# Designing a minibinder against a bacterial GNAT family N-acetyltransferase

The surface that the binder covers on this bacterial GNAT family N-acetyltransferase is built from helices and neighbouring loops, with nonpolar patches lying among charged and polar side chains. The binder, a 71-residue miniprotein, meets it mainly with four strands and their loops. All structures and binding effects here come from computation, not from experiment.

Target sequence: MTSTLTTSTLPTSTLTTSTLSTTESTVDRERAVAALVTAFSTDPVIRWLYPDPDRYLSFFPRLVGLLGGDAFAAGTAEVSPDHTGVALWVAPDVASDDDAVAALFEESIDSCRSHAVMALLEQVVTHHPAGPVWYLPFIGVDPLVQGRGVGSRLLAAGLARADRDGLPAYLEASTPRNRALYLRHGFDVVGELRADDSPPLWPMLRLPRKDPER

Starting binder: MDKEELKESDGFAKRVGDASFSLHPWDEEKIGIIIKHGNVVIFFPIKNWKDLSFEELVEKAEELVEELLEE

The two are predicted to dock like this:
Amino acid sequence: MTSTLTTSTLPTSTLTTSTLSTTESTVDRERAVAALVTAFSTDPVIRWLYPDPDRYLSFFPRLVGLLGGDAFAAGTAEVSPDHTGVALWVAPDVASDDDAVAALFEESIDSCRSHAVMALLEQVVTHHPAGPVWYLPFIGVDPLVQGRGVGSRLLAAGLARADRDGLPAYLEASTPRNRALYLRHGFDVVGELRADDSPPLWPMLRLPRKDPER
Amino acid sequence: MDKEELKESDGFAKRVGDASFSLHPWDEEKIGIIIKHGNVVIFFPIKNWKDLSFEELVEKAEELVEELLEE
């Protein structure tokens, strides 16, 4: 039997006419989000949130917008010129809208799993530093260009900004590979978050530096 | 790359003209072909991918990209 290909409505399909195709070297939010959709499709924490691909494609872009969208308007997103690498750096004075994230999960997560997802969200919120930090909710590199140091360069660019501000940087690592990358850039693991059968999530903190390192 | 390496990677990707595709294992029975062209992202699940070689998966993905670009 020939399976019908899914016609999953991608969140960007209706936006193609509202976002002019850019031939200029500018940050295009929709292209950046598309890159993150590609990069996070195998992320274990995101896959645990959205094991069904239709839900992933429908709701993950909205999660990106809620947690990292302010980086675009503030000009603090680091995006490679070809939009294959994206890091959404959220400025220290931007508060996350935890109620909106919870509302998204109430809409997007099956009721039988809602308790576990909300328990993880509560831990994420509780462990977020109380003081000002540069927050990195999403960094991703399209598999097309992996292994070329793109992720390290996008990470370093935001960390340089944190160092100029004299402020810490904060994130939650979702894979051992990314945790190793963050350790090499001066982050330290400051916790391990789990809810029910979720994979682990590692909050990590980096103190600002006065002496730039390579 | 073989299918075992693909399962443990962040995916395989290849450029086709102005577009690209990537292959992302989804579960034991499905693999996702994600096609990206500018800000448009399209997902195609391929069921029973265990019956296909890696080369066959790549060829199928290339055909899908070419079909989409012809429109």

At the outset, the binder's Trp26 lies against the target's Ser41, Arg47, Pro53 and Tyr56, and its Lys36 forms a salt bridge with the target's Asp142. Each step makes one or more replacements in the parent sequence, meaning the best design so far, and is judged against it.

## The Pro143 loop and the fourth strand

The first step changes glycine 11 to isoleucine and serine 22 to threonine, with essentially no change in predicted affinity. In a binder loop, Gly11 only grazes the target's Pro143, whereas isoleucine rests on both Thr42 and Pro143. Thr22, on the second strand, also settles against Pro143. The binder shifts and its Asn39 gains a hydrogen bond to the target's Glu30, yet the added contacts bring no net benefit. Neither replacement is kept.

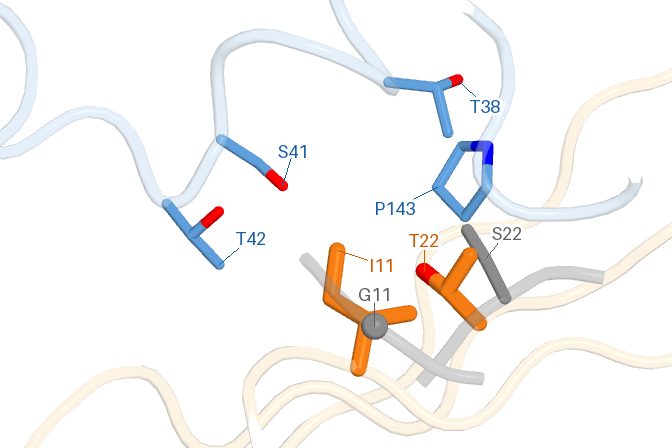
Glycine 11 to isoleucine and serine 22 to threonine near the target's Thr38, Thr42 and Pro143, with old side chains gray, new ones orange and target residues blue. Only one of the repeated predictions is pictured each time, with dashes for its possible hydrogen bonds; some don't hold up in repeat predictions, and the text doesn't count them.

Changing valine 41 to leucine is expected to leave affinity about where it is. This fourth-strand residue keeps its contact with the target's Ala34 and exchanges Leu10 for Val37 as the binder moves. One nonpolar contact seems to substitute for another, and valine stays.

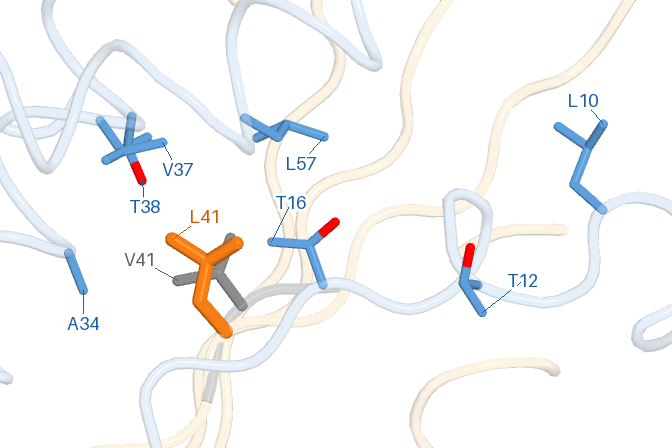
Valine 41 to leucine beside the target's Leu10, Ala34 and Val37.

Further along that strand, phenylalanine 44 to tyrosine is also predicted to be neutral. The ring moves from the target's Leu5 to Leu10, both near the N terminus, and the added hydroxyl finds no hydrogen-bond partner on the target. The parent sequence is unchanged.

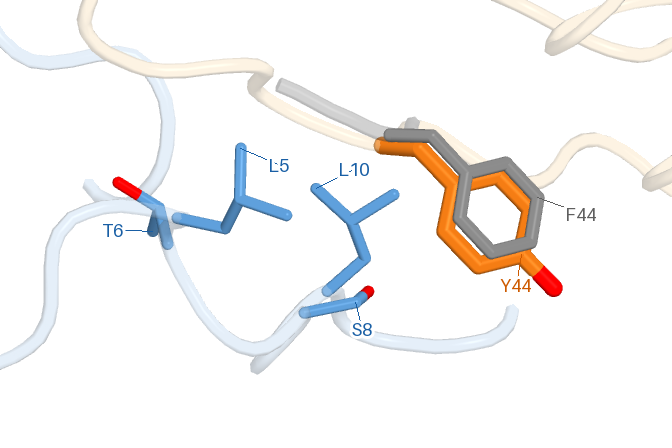
Phenylalanine 44 to tyrosine near the target's Leu5 and Leu10.

Together, glycine 11 to leucine and leucine 52 to phenylalanine are expected to enhance affinity. Leu11 covers the target's Thr42 and Pro143, which glycine has no side chain to do. The binder's Ser22 gains contact with Pro143, while its His24 leaves Thr42. Loop position 52 makes no stable contact with the target before or after. Leucine's nonpolar packing is a plausible cause, but isoleucine reached the same residues without a gain, and an indirect effect of Phe52 cannot be excluded. Both replacements enter the parent sequence.

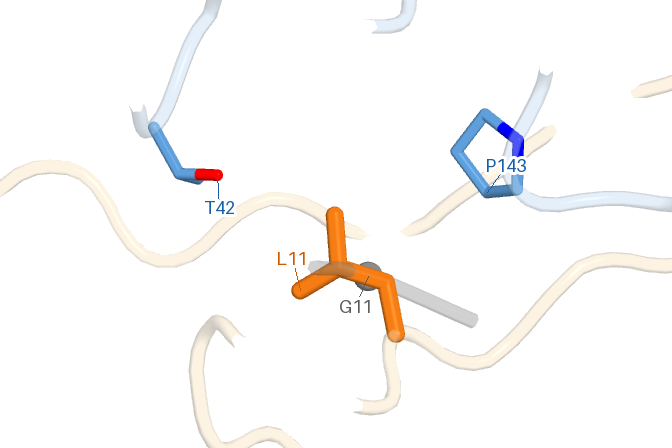
Glycine 11 to leucine beside the target's Thr42 and Pro143.

## The site between Ala34 and Asp142

The next step, lysine 36 to histidine, is expected to reduce affinity. From the third strand, lysine lies along the target's Ala34 and pairs its positive charge with Asp142. Histidine touches Ala34 and Ala35, but offers Asp142 a hydrogen bond in place of the salt bridge. The binder shifts, and its His24 loses the target's Thr38. A shorter, mostly neutral side chain is probably a poorer partner for the carboxylate, and lysine is retained.

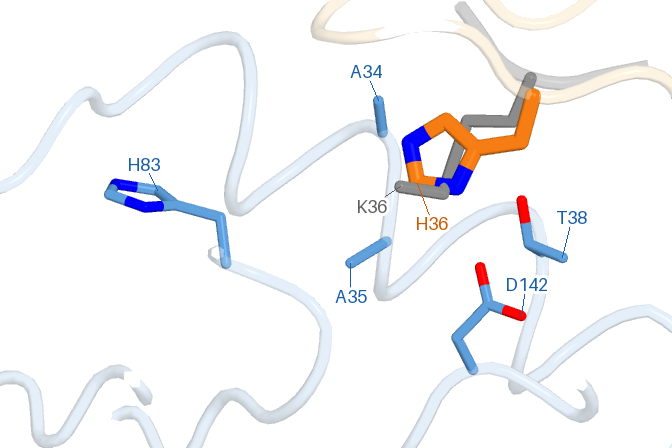
Lysine 36 to histidine near the target's Ala34, Ala35 and Asp142.

Combining leucine 11 to methionine with lysine 36 to leucine is expected to reduce affinity sharply. Met11 holds on to the target's Pro143 but loses Thr42. Leu36 sits against Ala34 and Thr38 with no charge to offer Asp142, and the binder's His24 again slips off Thr38. The missing salt bridge fits the histidine result, although methionine may share the blame. The pair is dropped.

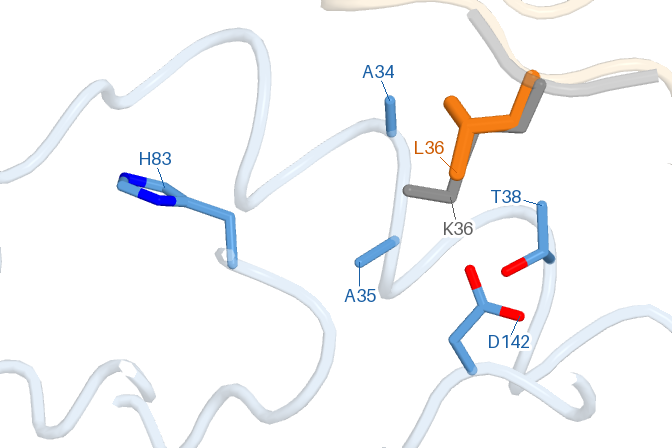
Lysine 36 to leucine near the target's Ala34, Thr38 and Asp142.

With lysine 36 to tyrosine and glycine 38 to proline, a large reduction in affinity is expected. No reliable binding arrangement emerges, so the new contacts are unknown. Tyrosine lacks lysine's charge, and proline could distort the binder loop where Gly38 brushes the target's Arg31 and Ala34. Either could be responsible, and neither is carried forward.

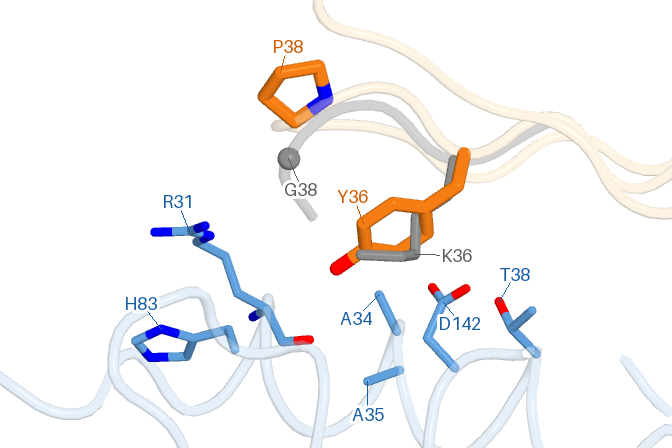
Lysine 36 to tyrosine and glycine 38 to proline, with the variant overlaid on the earlier design's pose near the target's Arg31, Ala34 and Asp142.

## Around Ser41, Thr38 and Glu30

On the second strand, histidine 24 to valine is expected to enhance affinity greatly. Histidine rests on the target's Thr38 and hydrogen-bonds to Ser41, while valine only skims Ser41, Thr42 and Arg47. As the binder resettles, however, its Lys36 gains contact with the target's Thr38, and its Val41 with Val37. A compact residue that favors strand structure may let the surrounding sheet sit better, outweighing the lost hydrogen bond. Val24 joins the parent sequence.

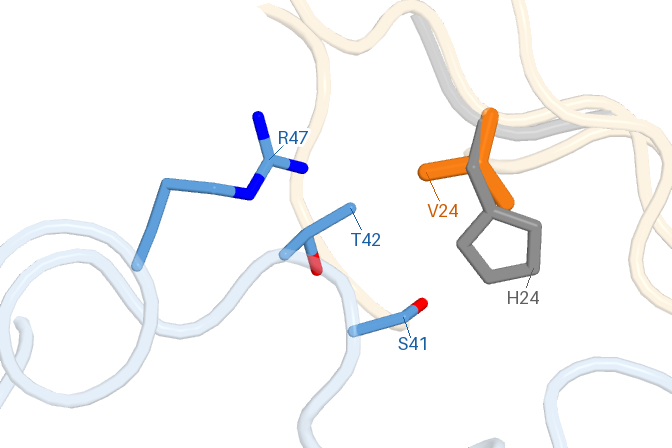
Histidine 24 to valine near the target's Ser41, Thr42 and Arg47, with the old binder overlaid on the new pose.

At the same position, valine 24 to lysine is expected to reduce affinity severely. The variant cannot be placed on the target with confidence. A long, positive side chain might crowd this spot and be repelled by the target's Arg47. Valine, the smallest of the residues compared here, remains.

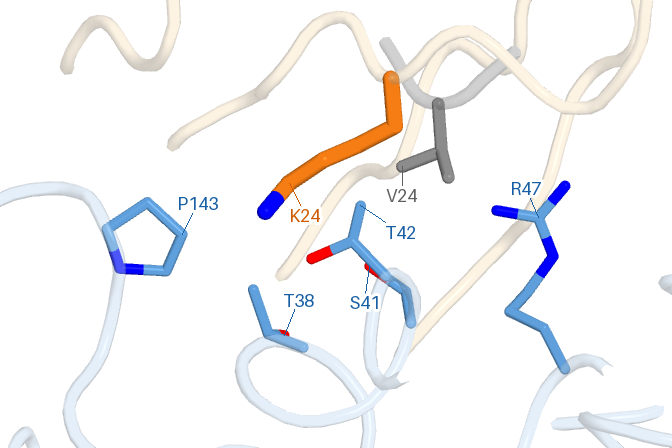
Valine 24 to lysine near the target's Ser41, Thr42 and Arg47.

Enhanced affinity is expected from isoleucine 34 to leucine together with asparagine 39 to lysine. On the third strand, Leu34 packs against the target's Thr38, which isoleucine hardly reaches. In the adjoining loop, Lys39 preserves asparagine's contacts with the target's Glu30 and Arg31, but the hydrogen bond to Glu30 becomes a salt bridge. The binder's Val24 also closes in on Ser41. Closer packing and charge pairing could each help, and this step cannot separate them. Both replacements are kept.

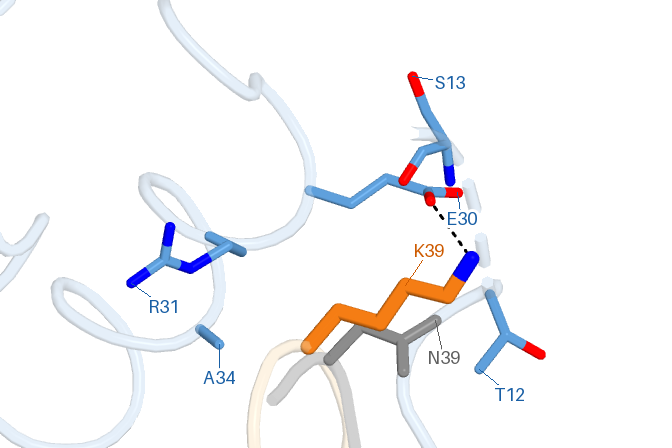
Asparagine 39 to lysine near the target's Glu30 and Arg31, with the old binder overlaid on the new pose.

## The margins of the sheet, Pro53 and Leu144

Reversing a charge with lysine 47 to glutamate leaves predicted affinity much the same. Neither side chain at this fourth-strand position engages the target consistently, which probably explains the tolerance. The binder shifts and its Lys30 leaves the target's Pro53 at no evident cost. Lys47 stays.

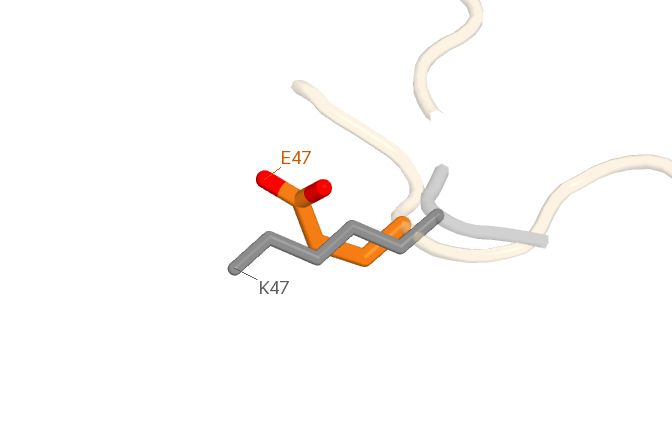
Lysine 47 to glutamate, with no target residue close enough to be drawn.

Proline 45 to valine is expected to reduce affinity substantially. In the parent sequence, this fourth-strand proline has no lasting target contact, and valine only grazes the target's Pro53. The losses appear elsewhere: the binder's Val24, Lys30 and Lys36 come away from Ser41, Pro53 and Thr38, respectively. Proline may hold the backbone in a shape on which those contacts depend, and it is retained.

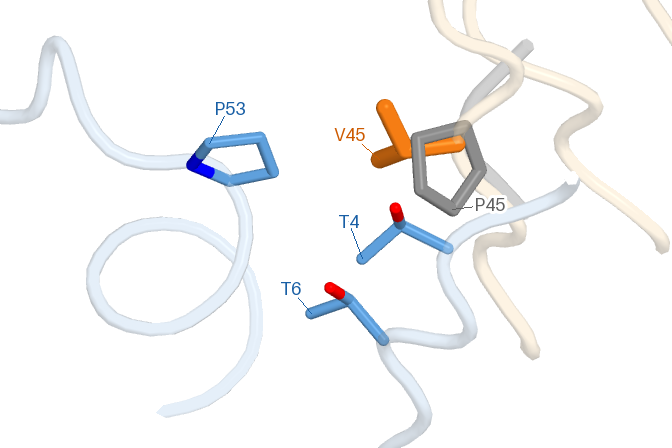
Proline 45 to valine near the target's Thr4, Thr6 and Pro53.

For leucine 11 to tyrosine paired with lysine 14 to arginine, reduced affinity is expected. Tyr11 touches the target's Pro143 but gives up Thr42, as methionine did. On the first strand, Arg14 is as marginal to the target's Leu144 as lysine is. The flat ring may fit less well than leucine's branched tip, though arginine's share is unknown. Both are set aside.

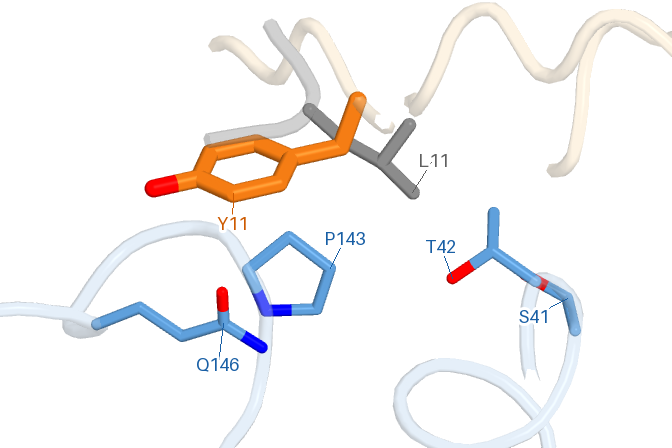
Leucine 11 to tyrosine near the target's Thr42, Pro143 and Gln146.

No appreciable change in affinity is expected from isoleucine 31 to leucine. The binder moves, but this third-strand position has no persistent target contact with either of these similar side chains. Isoleucine stays.

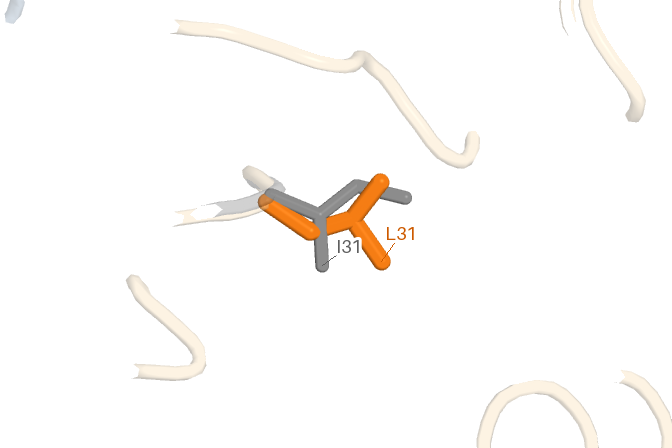
Isoleucine 31 to leucine, with no target residue near enough to be drawn.

Serine 20 to tyrosine is expected to reduce affinity. Both side chains meet the target's Leu144 from the second strand, and the shifted binder even gains contact between its Val41 and the target's Thr38. The contacts do not explain the loss. Serine remains.

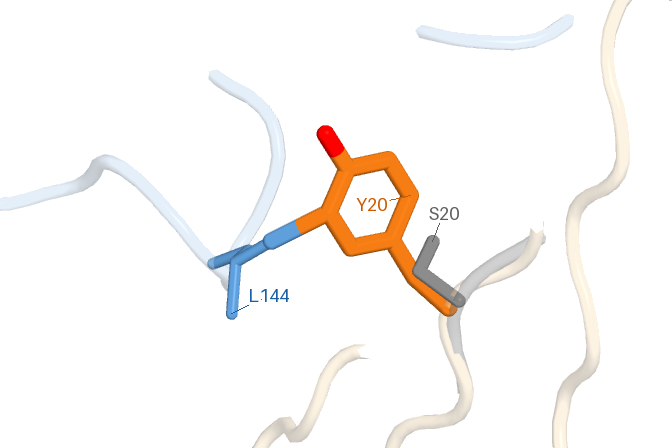
Serine 20 to tyrosine beside the target's Leu144.

## What the target asks of a binder

The best design carries Leu11, Val24, Leu34, Lys39 and Phe52. Its modelled interface is confident, and it is expected to bind far more strongly than the starting binder.

Best design: MDKEELKESDLFAKRVGDASFSLVPWDEEKIGILIKHGKVVIFFPIKNWKDFSFEELVEKAEELVEELLEE

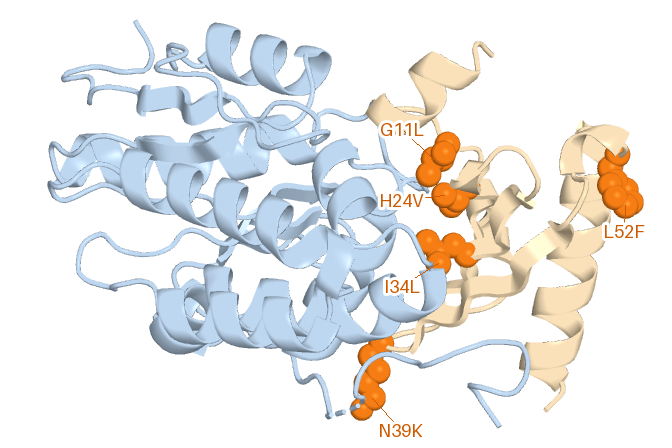
The whole final complex, with the target pale blue, the binder pale orange and side chains that differ from the start as orange spheres.

The predictions favor a binder that pairs its charges with the target's: Lys36 with Asp142, Lys39 with Glu30, and Glu8 with Arg177. Lys36 has the most support, since every variant lacking it fares worse.

For packing, they favor compact Val24 by the target's Ser41, Leu11 across Thr42 and Pro143, and Leu34 on Thr38, although each leucine arrives alongside another replacement. Binder position 41 accepts valine or leucine against the target's Ala34 and Val37. The binder's Pro25 and Trp26 make backbone hydrogen bonds to the target's Arg47, and the aromatic rings of Trp26 and Phe43 flank Pro53, but these positions are untested.

The predictions argue against histidine or lysine at binder position 24, tyrosine at 20, and giving up Lys36 or Pro45. Methionine or tyrosine at 11, arginine at 14 and proline at 38 are suspect, though seen only in pairs. Positions 31, 44 and 47 tolerate the replacements tried without any predicted gain.